Engineer: An aspartate on a helix of our target, an LprI-like lysozyme inhibitor domain, lies amid the contacts of a nanobody binder.

The target is: MKKFLSILFASTISMGALANCEIYFNDPVDVAKCYEDESYAKVTTNLKKLSEQSKEQISYNPNVLKDLTNSQKDWLTYRNSYCTTYSNYHGEKNNHSNCIVKLNNERAKQLKADIDAN

The starting binder is: QVQLVESVGGLVQPGDSLRLSCAASGPTRGPYVVAWFRQVPGKEREFVSHIRPFYPPEYADSVEGRFTISRDSAKRTVYLQMNTLAPEDTAAYYCAAAYRPADDYFDEDNYASWGQGTLVTVSS

Co-folded model of the target and the binder:
């Protein structure tokens, strides 16, 4: 008697351990929002660091914190409006959330470079 | 079916400390965000603190600097350390859990599970 229907085992191979957001959610919409949260937390972390560094400039650049705050507001407005635009022209799954994550990561890198320049 | 089990509260004197705990049981994925709210009888329930992944904890202005929220993921438990307690901290304290992402976590309507509440009384 030969039983060689081992095809069922091939479907159980996971390519990796659970990622950060997959430990919380099964629903793909919830997972996507979680990765938006994760990537945006990198932005707020770097923004806070740059804000702390900027306090040393206040005596000779009194608008430095206001300028940073305004630039972040304008960037967030741009991120949201562009990712809506992106999703209107691109048909891939999760296109809006992928756009948000991409722009968050790019902003975090930009703020990191600003931190490092000081 | 997630259940939140709160520690027993207590009667304390002004200036005392008290630690509340909130243990989650049930689904393997646990809560995404856990918060504490409190309610003085006759008033609306108000936000106290929350802890969420990736971000530092948040606090209501009235408790910041005195209260500390922390999370032990291995025990699936969240703690509220309440220091320098004053009579205005007298309230029923509720832990609450969110299992889905939301636009904010200060709004009690975004929490799906609630503990039964635990009374903290700070004598006057």
């Amino acid at each position: 008697m030969k039983k060689f229907l081992s095809i069922l085992f091939a479907s159980t191979i996971s390519m990796g351990a659970l990622a950060n957001c997959e430990i919380y959610f099964n629903d793909p919409v919830d997972v996507a929002k979680c990765y938006e949260d994760e990537s945006y937390a990198k932005v707020t972390t770097n923004l806070k660091k740059l804000s702390e560094q900027s306090k040393e400039q206040i005596s000779y650049n009194p608008n430095v914190l206001k300028d940073l705050t305004n630039s972040q507001k304008d960037w967030l407005t741009y991120r949201n409006s562009y990712c809506t635009t992106y999703s209107n022209y691109h048909g891939e799954k999760n296109n809006h959330s992928n756009c948000i994550v991409k722009l968050n990561n790019e902003r975090a890198k930009q703020l990191k470079a600003d931190i490092d320049a000081n | 079916q997630v259940q939140l089990v709160e520690s027993v509260g207590g009667l304390v004197q002004p200036g005392d400390s008290l630690r509340l705990s909130c243990a989650a049981s049930g689904p393997t994925r646990g809560p995404y965000v856990v918060a504490w709210f409190r309610q003085v009888p006759g008033k609306e329930r108000e936000f106290v603190s929350h802890i969420r992944p990736f971000y530092p904890p948040e606090y209501a202005d009235s408790v910041e600097g005195r209260f500390t929220i922390s999370r032990d993921s291995a025990k699936r438990t969240v703690y509220l350390q309440m220091n320098t307690l004053a009579p205005e901290d007298t309230a029923a304290y509720y832990c609450a859990a969110a299992y889905r992402p939301a636009d904010d976590y200060f709004d009690e309507d975004n929490y799906a599970s609630w503990g039964q509440g635990t009374l903290v009384t700070v004598s006057s």

How do they meet?

Analyst: That aspartate is the target's D37. It takes a salt bridge from the binder's R52 and hydrogen bonds from its Y32 and Y55. Binder CDR1 lies along target residues E22 to N26, CDR2 covers the helix from C34 to A41, and CDR3 reaches F25, D30 and K33. Numbering is sequential along each chain, with no antibody scheme. All structures and outcomes here are computed predictions, not measurements. Each trial modifies the reference, meaning the best design so far.

Engineer: Would Y55F with Y99T count as affinity maturation?

Analyst: Yes, predicted affinity rises, and this becomes the reference. In CDR2, Y55 hydrogen-bonds to the target backbone at D37 and A41. F55 gives that up but packs against D37, Y40 and A41, so a nonpolar ring may suit this helix face better. Position 99 in CDR3 only grazes the target's F25 either way, and the binder's R29 stops packing there. Neither substitution can be credited alone.

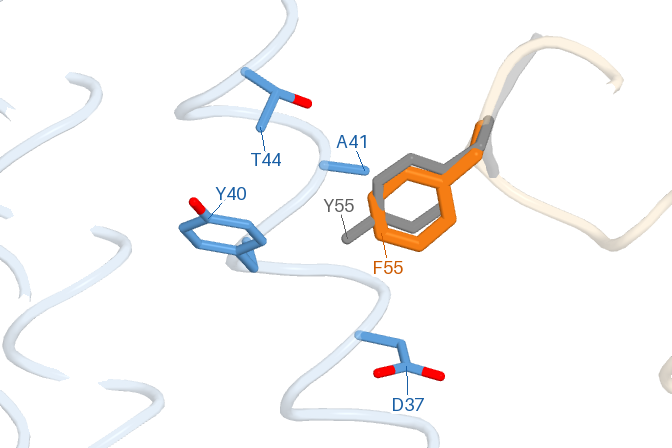
Y55F beside target D37, Y40, A41 and T44, with the old side chain gray, the new one orange and target residues blue. Here and below, any dashes link polar atoms that lie close in one sampled model; the text counts only contacts that most of the models share.

Engineer: Say we put Y32H and F54L into that reference. Gain, loss or no real change?

Analyst: A large predicted loss. In the reference, Y32 of CDR1 packs against the target's Y24, F25 and C34 and bonds to D37, while F54 of CDR2 covers C21, C34, D37 and E38. The variant has no reliable pose, so its contacts cannot be read, nor the blame divided.

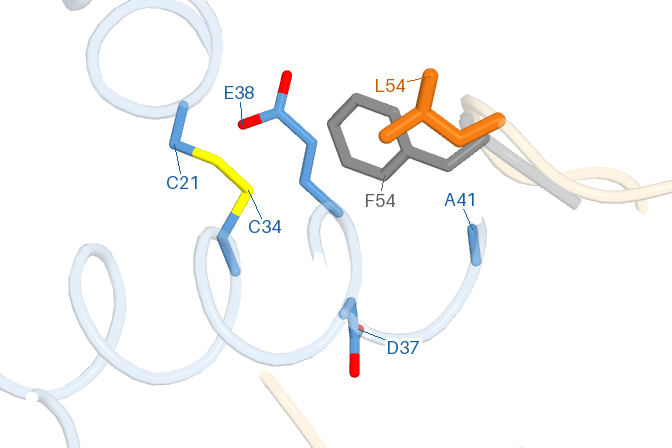
F54L laid onto the earlier design's pose, near target C21, C34, D37 and E38.

Engineer: Would Y32F with F55R leave binding unaffected?

Analyst: No, predicted binding drops. F32 keeps the packing but lacks the hydroxyl that bonds to the target's D37. R55 forms a salt bridge with D37 and still touches A41, but leaves Y40. The binder's T28 and R29 also gain contacts with Y24 and I23, respectively. Either the missing hydroxyl or the missing ring could be responsible.

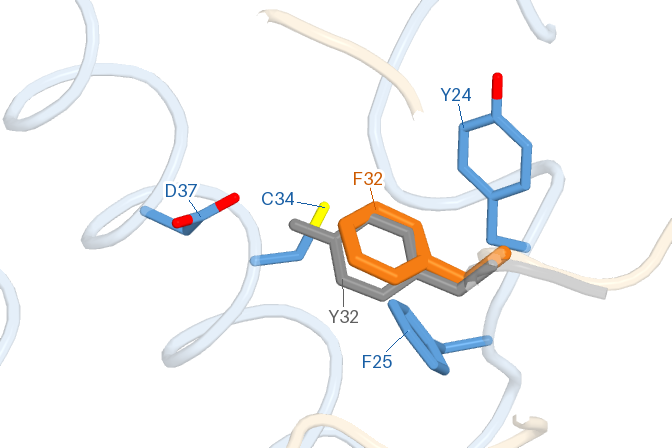
Y32F with target Y24, F25, C34 and D37.

Engineer: Does Y32H alone undermine what the reference does well?

Analyst: Yes, it is predicted to weaken binding. Histidine still lies against the target's Y24 and F25, but loses C34 and the bond to D37, probably because it is too short. The drop is smaller than when F54L accompanies it, which suggests that the leucine adds a cost.

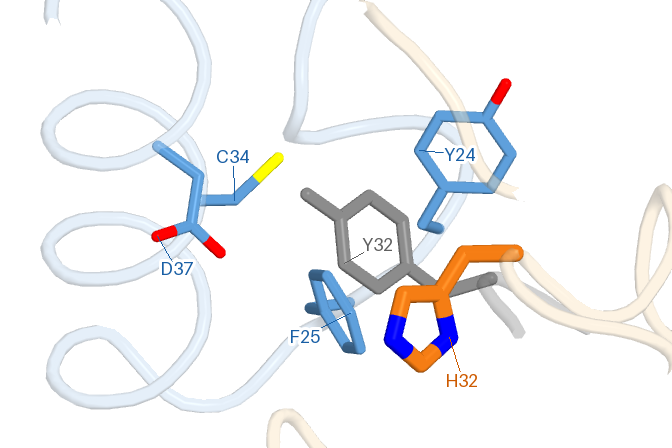
Y32H with target Y24, F25, C34 and D37.

Engineer: If we made F54P, would binding suffer?

Analyst: Yes, severely, by the prediction. No dependable pose emerges. Proline cannot span the patch from the target's C21 to E38 as the phenyl ring does, and it may also distort CDR2.

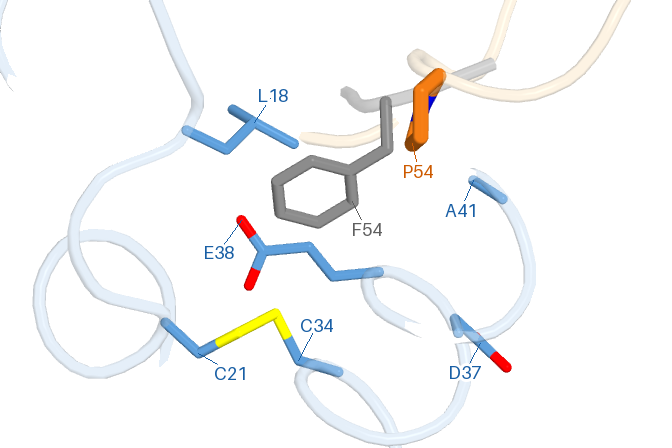
F54P near target C21, C34, D37 and E38.

Engineer: What is your verdict on T28D with R52N?

Analyst: Unfavorable, as predicted binding goes down. T28 in CDR1 only brushes the target's I23, whereas R52 in CDR2 pairs with D37. Neither replacement holds a steady contact. Losing the salt bridge is a plausible cause, but so is adding negative charge near an acidic surface.

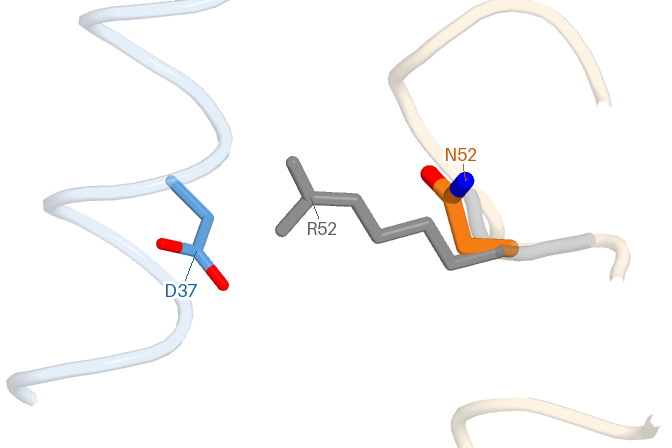
R52N with target D37.

Engineer: Would F55R by itself mature affinity?

Analyst: No, it erodes predicted affinity. Arginine again bridges to the target's D37 and touches A41 while giving up Y40, and the extra T28 and R29 contacts return. The salt bridge apparently does not repay the lost ring packing. Since F55R hurts alone, its earlier pairing says little about Y32F.

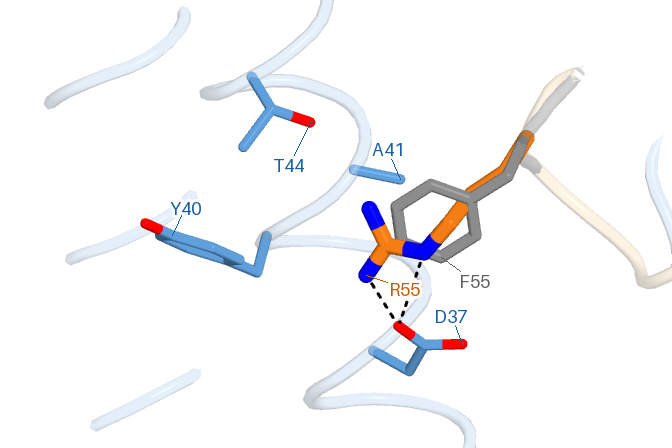
F55R with target D37, Y40, A41 and T44, the old binder laid onto the new pose.

Engineer: Suppose we try F54Y. Gain, loss or no real change?

Analyst: A large loss is predicted. Tyrosine keeps the target's C21, C34 and E38 but no longer packs against D37. That modest change hardly explains the size of the drop. Perhaps the spot is too snug for a hydroxyl, which would be costly to bury without a partner.

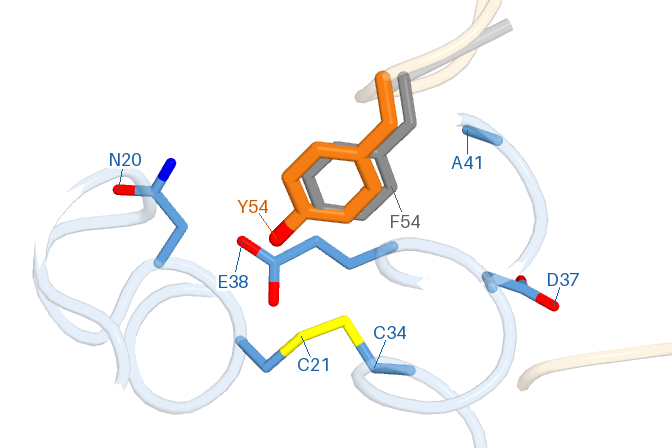
F54Y among target N20, C21, C34, D37 and E38.

Engineer: Is it true that P53M would leave binding unaffected?

Analyst: No, predicted binding falls sharply. Proline and methionine both rest on the target's Y24, so the contacts do not explain it. Proline restricts the backbone, and may hold CDR2 in a shape that presents the neighboring F54 and F55.

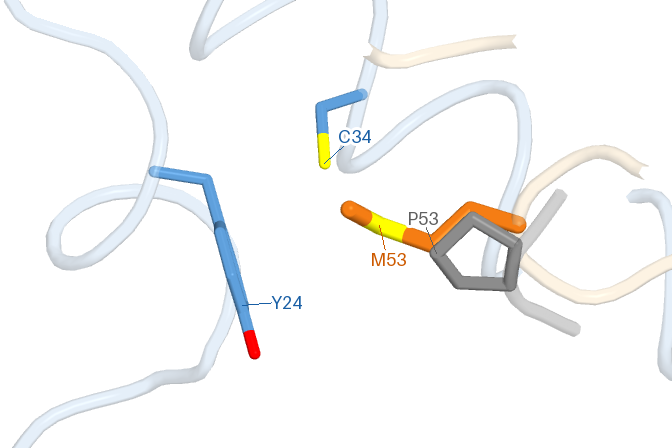
P53M with target Y24 and C34.

Engineer: Do Y32L and P101L together undermine the reference?

Analyst: Yes, modelled binding weakens. L32 keeps the target's Y24 and F25 but loses C34 and the D37 bond, as histidine does. In CDR3, L101 retains F25 and K33 and trades D30 for C34. The binder's R100 and D103 gain salt bridges to D27 and K33, respectively, while its P53 leaves Y24 and its F54 leaves C21. The new charge pairs seem not to compensate, though the two substitutions cannot be separated.

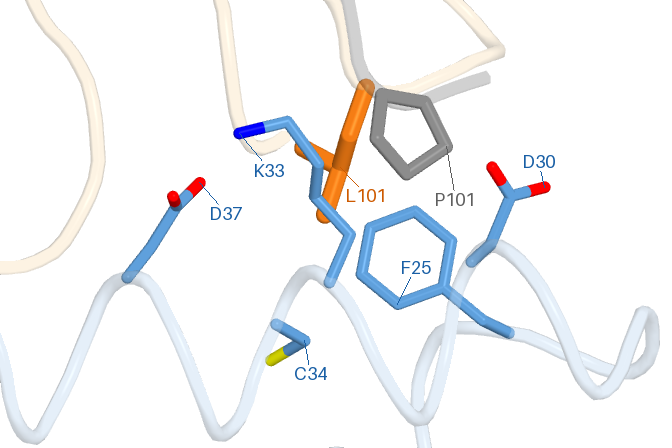
P101L with target F25, D30, K33, C34 and D37.

Engineer: Would binding suffer with F54H?

Analyst: Yes, the predicted drop is large. The smaller, polar ring touches the target's A19 and E38, abandoning C21, C34 and D37. The binder's Y32 also loses its D37 bond, and its F55 shifts from D37 and Y40 toward E38, although D103 gains a salt bridge to K33. F54 appears to seat its neighbors as well as itself.

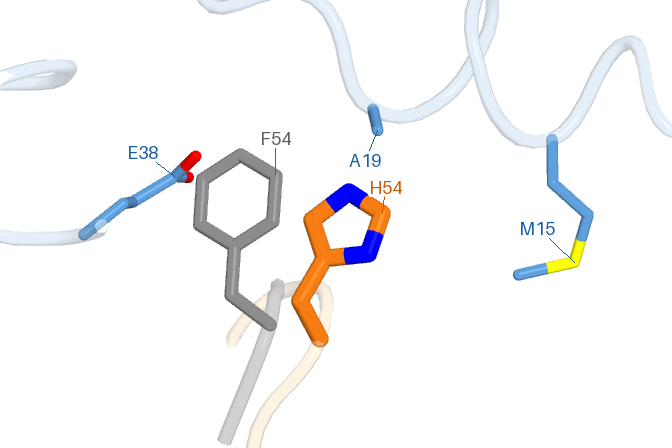
F54H with target M15, A19 and E38, the old binder laid onto the new pose.

Engineer: How would you judge P53S?

Analyst: Unfavorable, with lower predicted binding, though less so than for methionine. Serine still packs against the target's Y24 and even adds a hydrogen bond to it. Both replacements keep that contact and still lose, which fits the idea that proline's rigidity matters here.

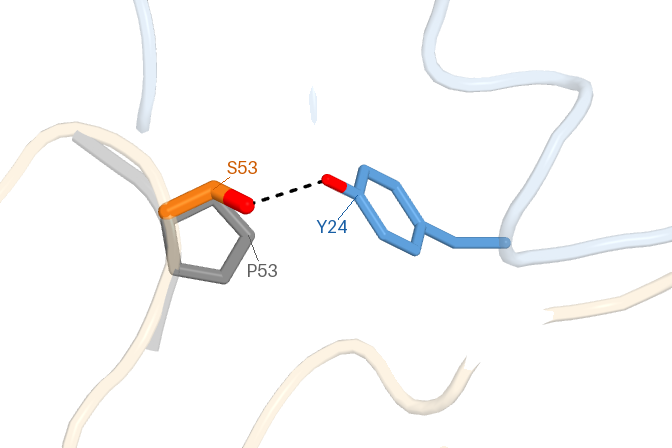
P53S with target Y24.

Engineer: Would R52N with F55R be an affinity-maturing change?

Analyst: No, predicted affinity erodes badly. N52 hydrogen-bonds to the target's D37 and R55 takes over the salt bridge, but the packing on Y40 and A41 disappears. This is worse than F55R alone, suggesting that R52N adds a cost and that polar partners for D37 are not enough.

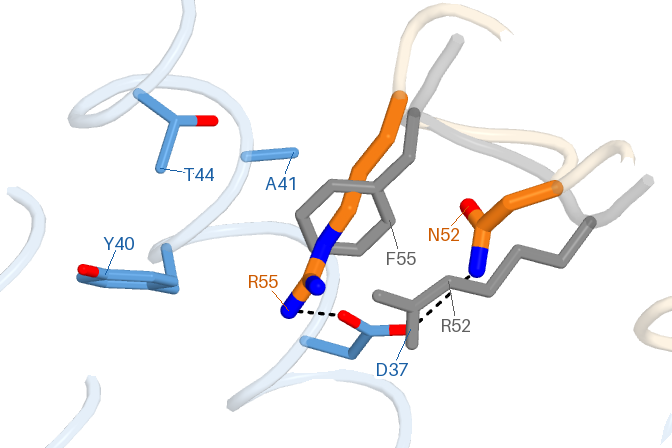
F55R and R52N with target D37, Y40, A41 and T44.

Engineer: Say we introduce F55S. Gain, loss or no real change?

Analyst: A large predicted loss. Where phenylalanine covers the target's D37, Y40 and A41, serine scarcely reaches A41, and the binder's F54 loses D37 too. Arginine fares better, perhaps because its long side chain preserves some of that coverage.

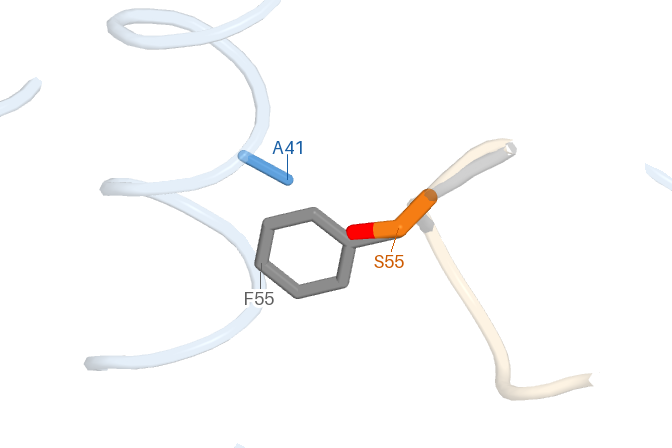
F55S with target A41, the old binder laid onto the new pose.

Engineer: Would G30P leave binding as it is?

Analyst: No, predicted binding rises, and this becomes the reference. The binder's G30 in CDR1 only skims the target's Y24. Proline packs against both I23 and Y24, and the binder's R29 regains its packing on F25. The ring probably adds nonpolar contact while stiffening a flexible stretch of loop.

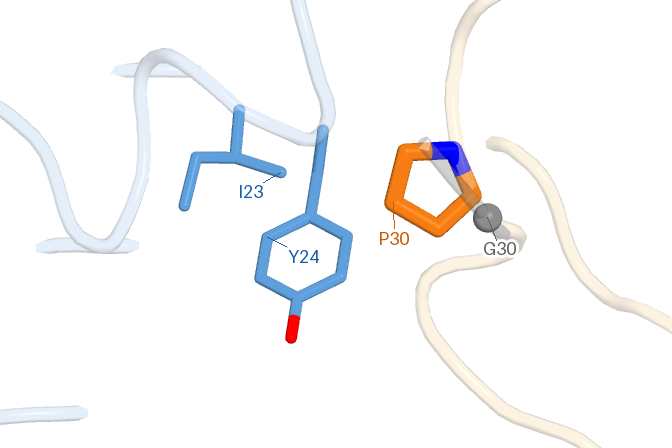
G30P with target I23 and Y24.

Engineer: Does F55N with R100Q undermine what this reference does well?

Analyst: Yes, predicted binding drops steeply. N55 loses the target's Y40 and only grazes D37 and A41. Q100 in CDR3 gives up the salt bridge to D30, hardly touching it or F25. The binder's F54 also loses D37, although its R52 gains a salt bridge there and its R29 packs on N26. The result resembles F55S, so it cannot tell us what R100 alone is worth.

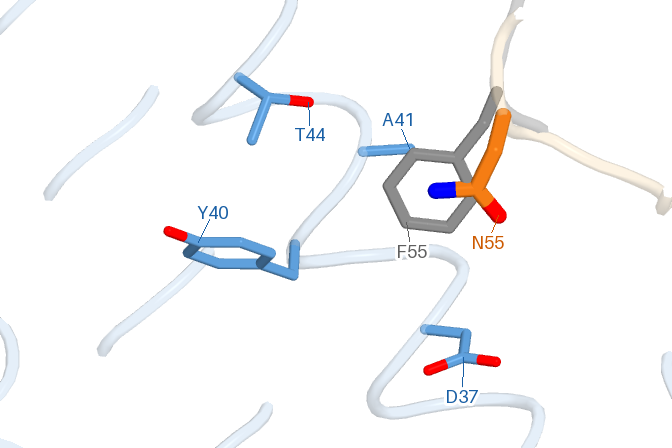
F55N with target D37, Y40, A41 and T44.

Engineer: Which design comes out best overall?

Analyst: The one carrying G30P, Y55F and Y99T. It is predicted to bind far better than the start, with a confidently modelled interface.

Its sequence is: QVQLVESVGGLVQPGDSLRLSCAASGPTRPPYVVAWFRQVPGKEREFVSHIRPFFPPEYADSVEGRFTISRDSAKRTVYLQMNTLAPEDTAAYYCAAATRPADDYFDEDNYASWGQGTLVTVSS

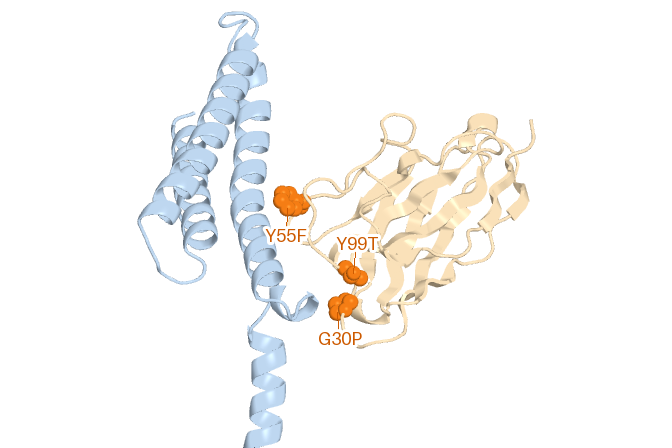
The final complex, target pale blue and binder pale orange, with side chains that differ from the start as orange spheres.

Engineer: So what does this target want from a binder?

Analyst: The predictions favor close-fitting rings along its helices. Binder position 54 needs phenylalanine against the target's C21, C34, D37 and E38, and even tyrosine or histidine costs heavily. Position 55 favors a nonpolar aromatic ring over D37, Y40 and A41. Tyrosine at 32 suits the job of covering Y24, F25 and C34 while bonding to D37. Prolines are favored at 30 and 53, both against Y24, probably for loop shape as well as packing.

Around that core, the best design keeps R29 along the target's E22 to N26, R100 paired with D30, and P101 against F25, D30 and K33, though none is tested alone. R52 seems worth keeping, even if its salt bridge to D37 is not a steady feature of the final model. The predictions argue against shortening the side chain at 32, replacing the proline at 53, putting small polar residues at 55, or trading ring packing for an extra salt bridge.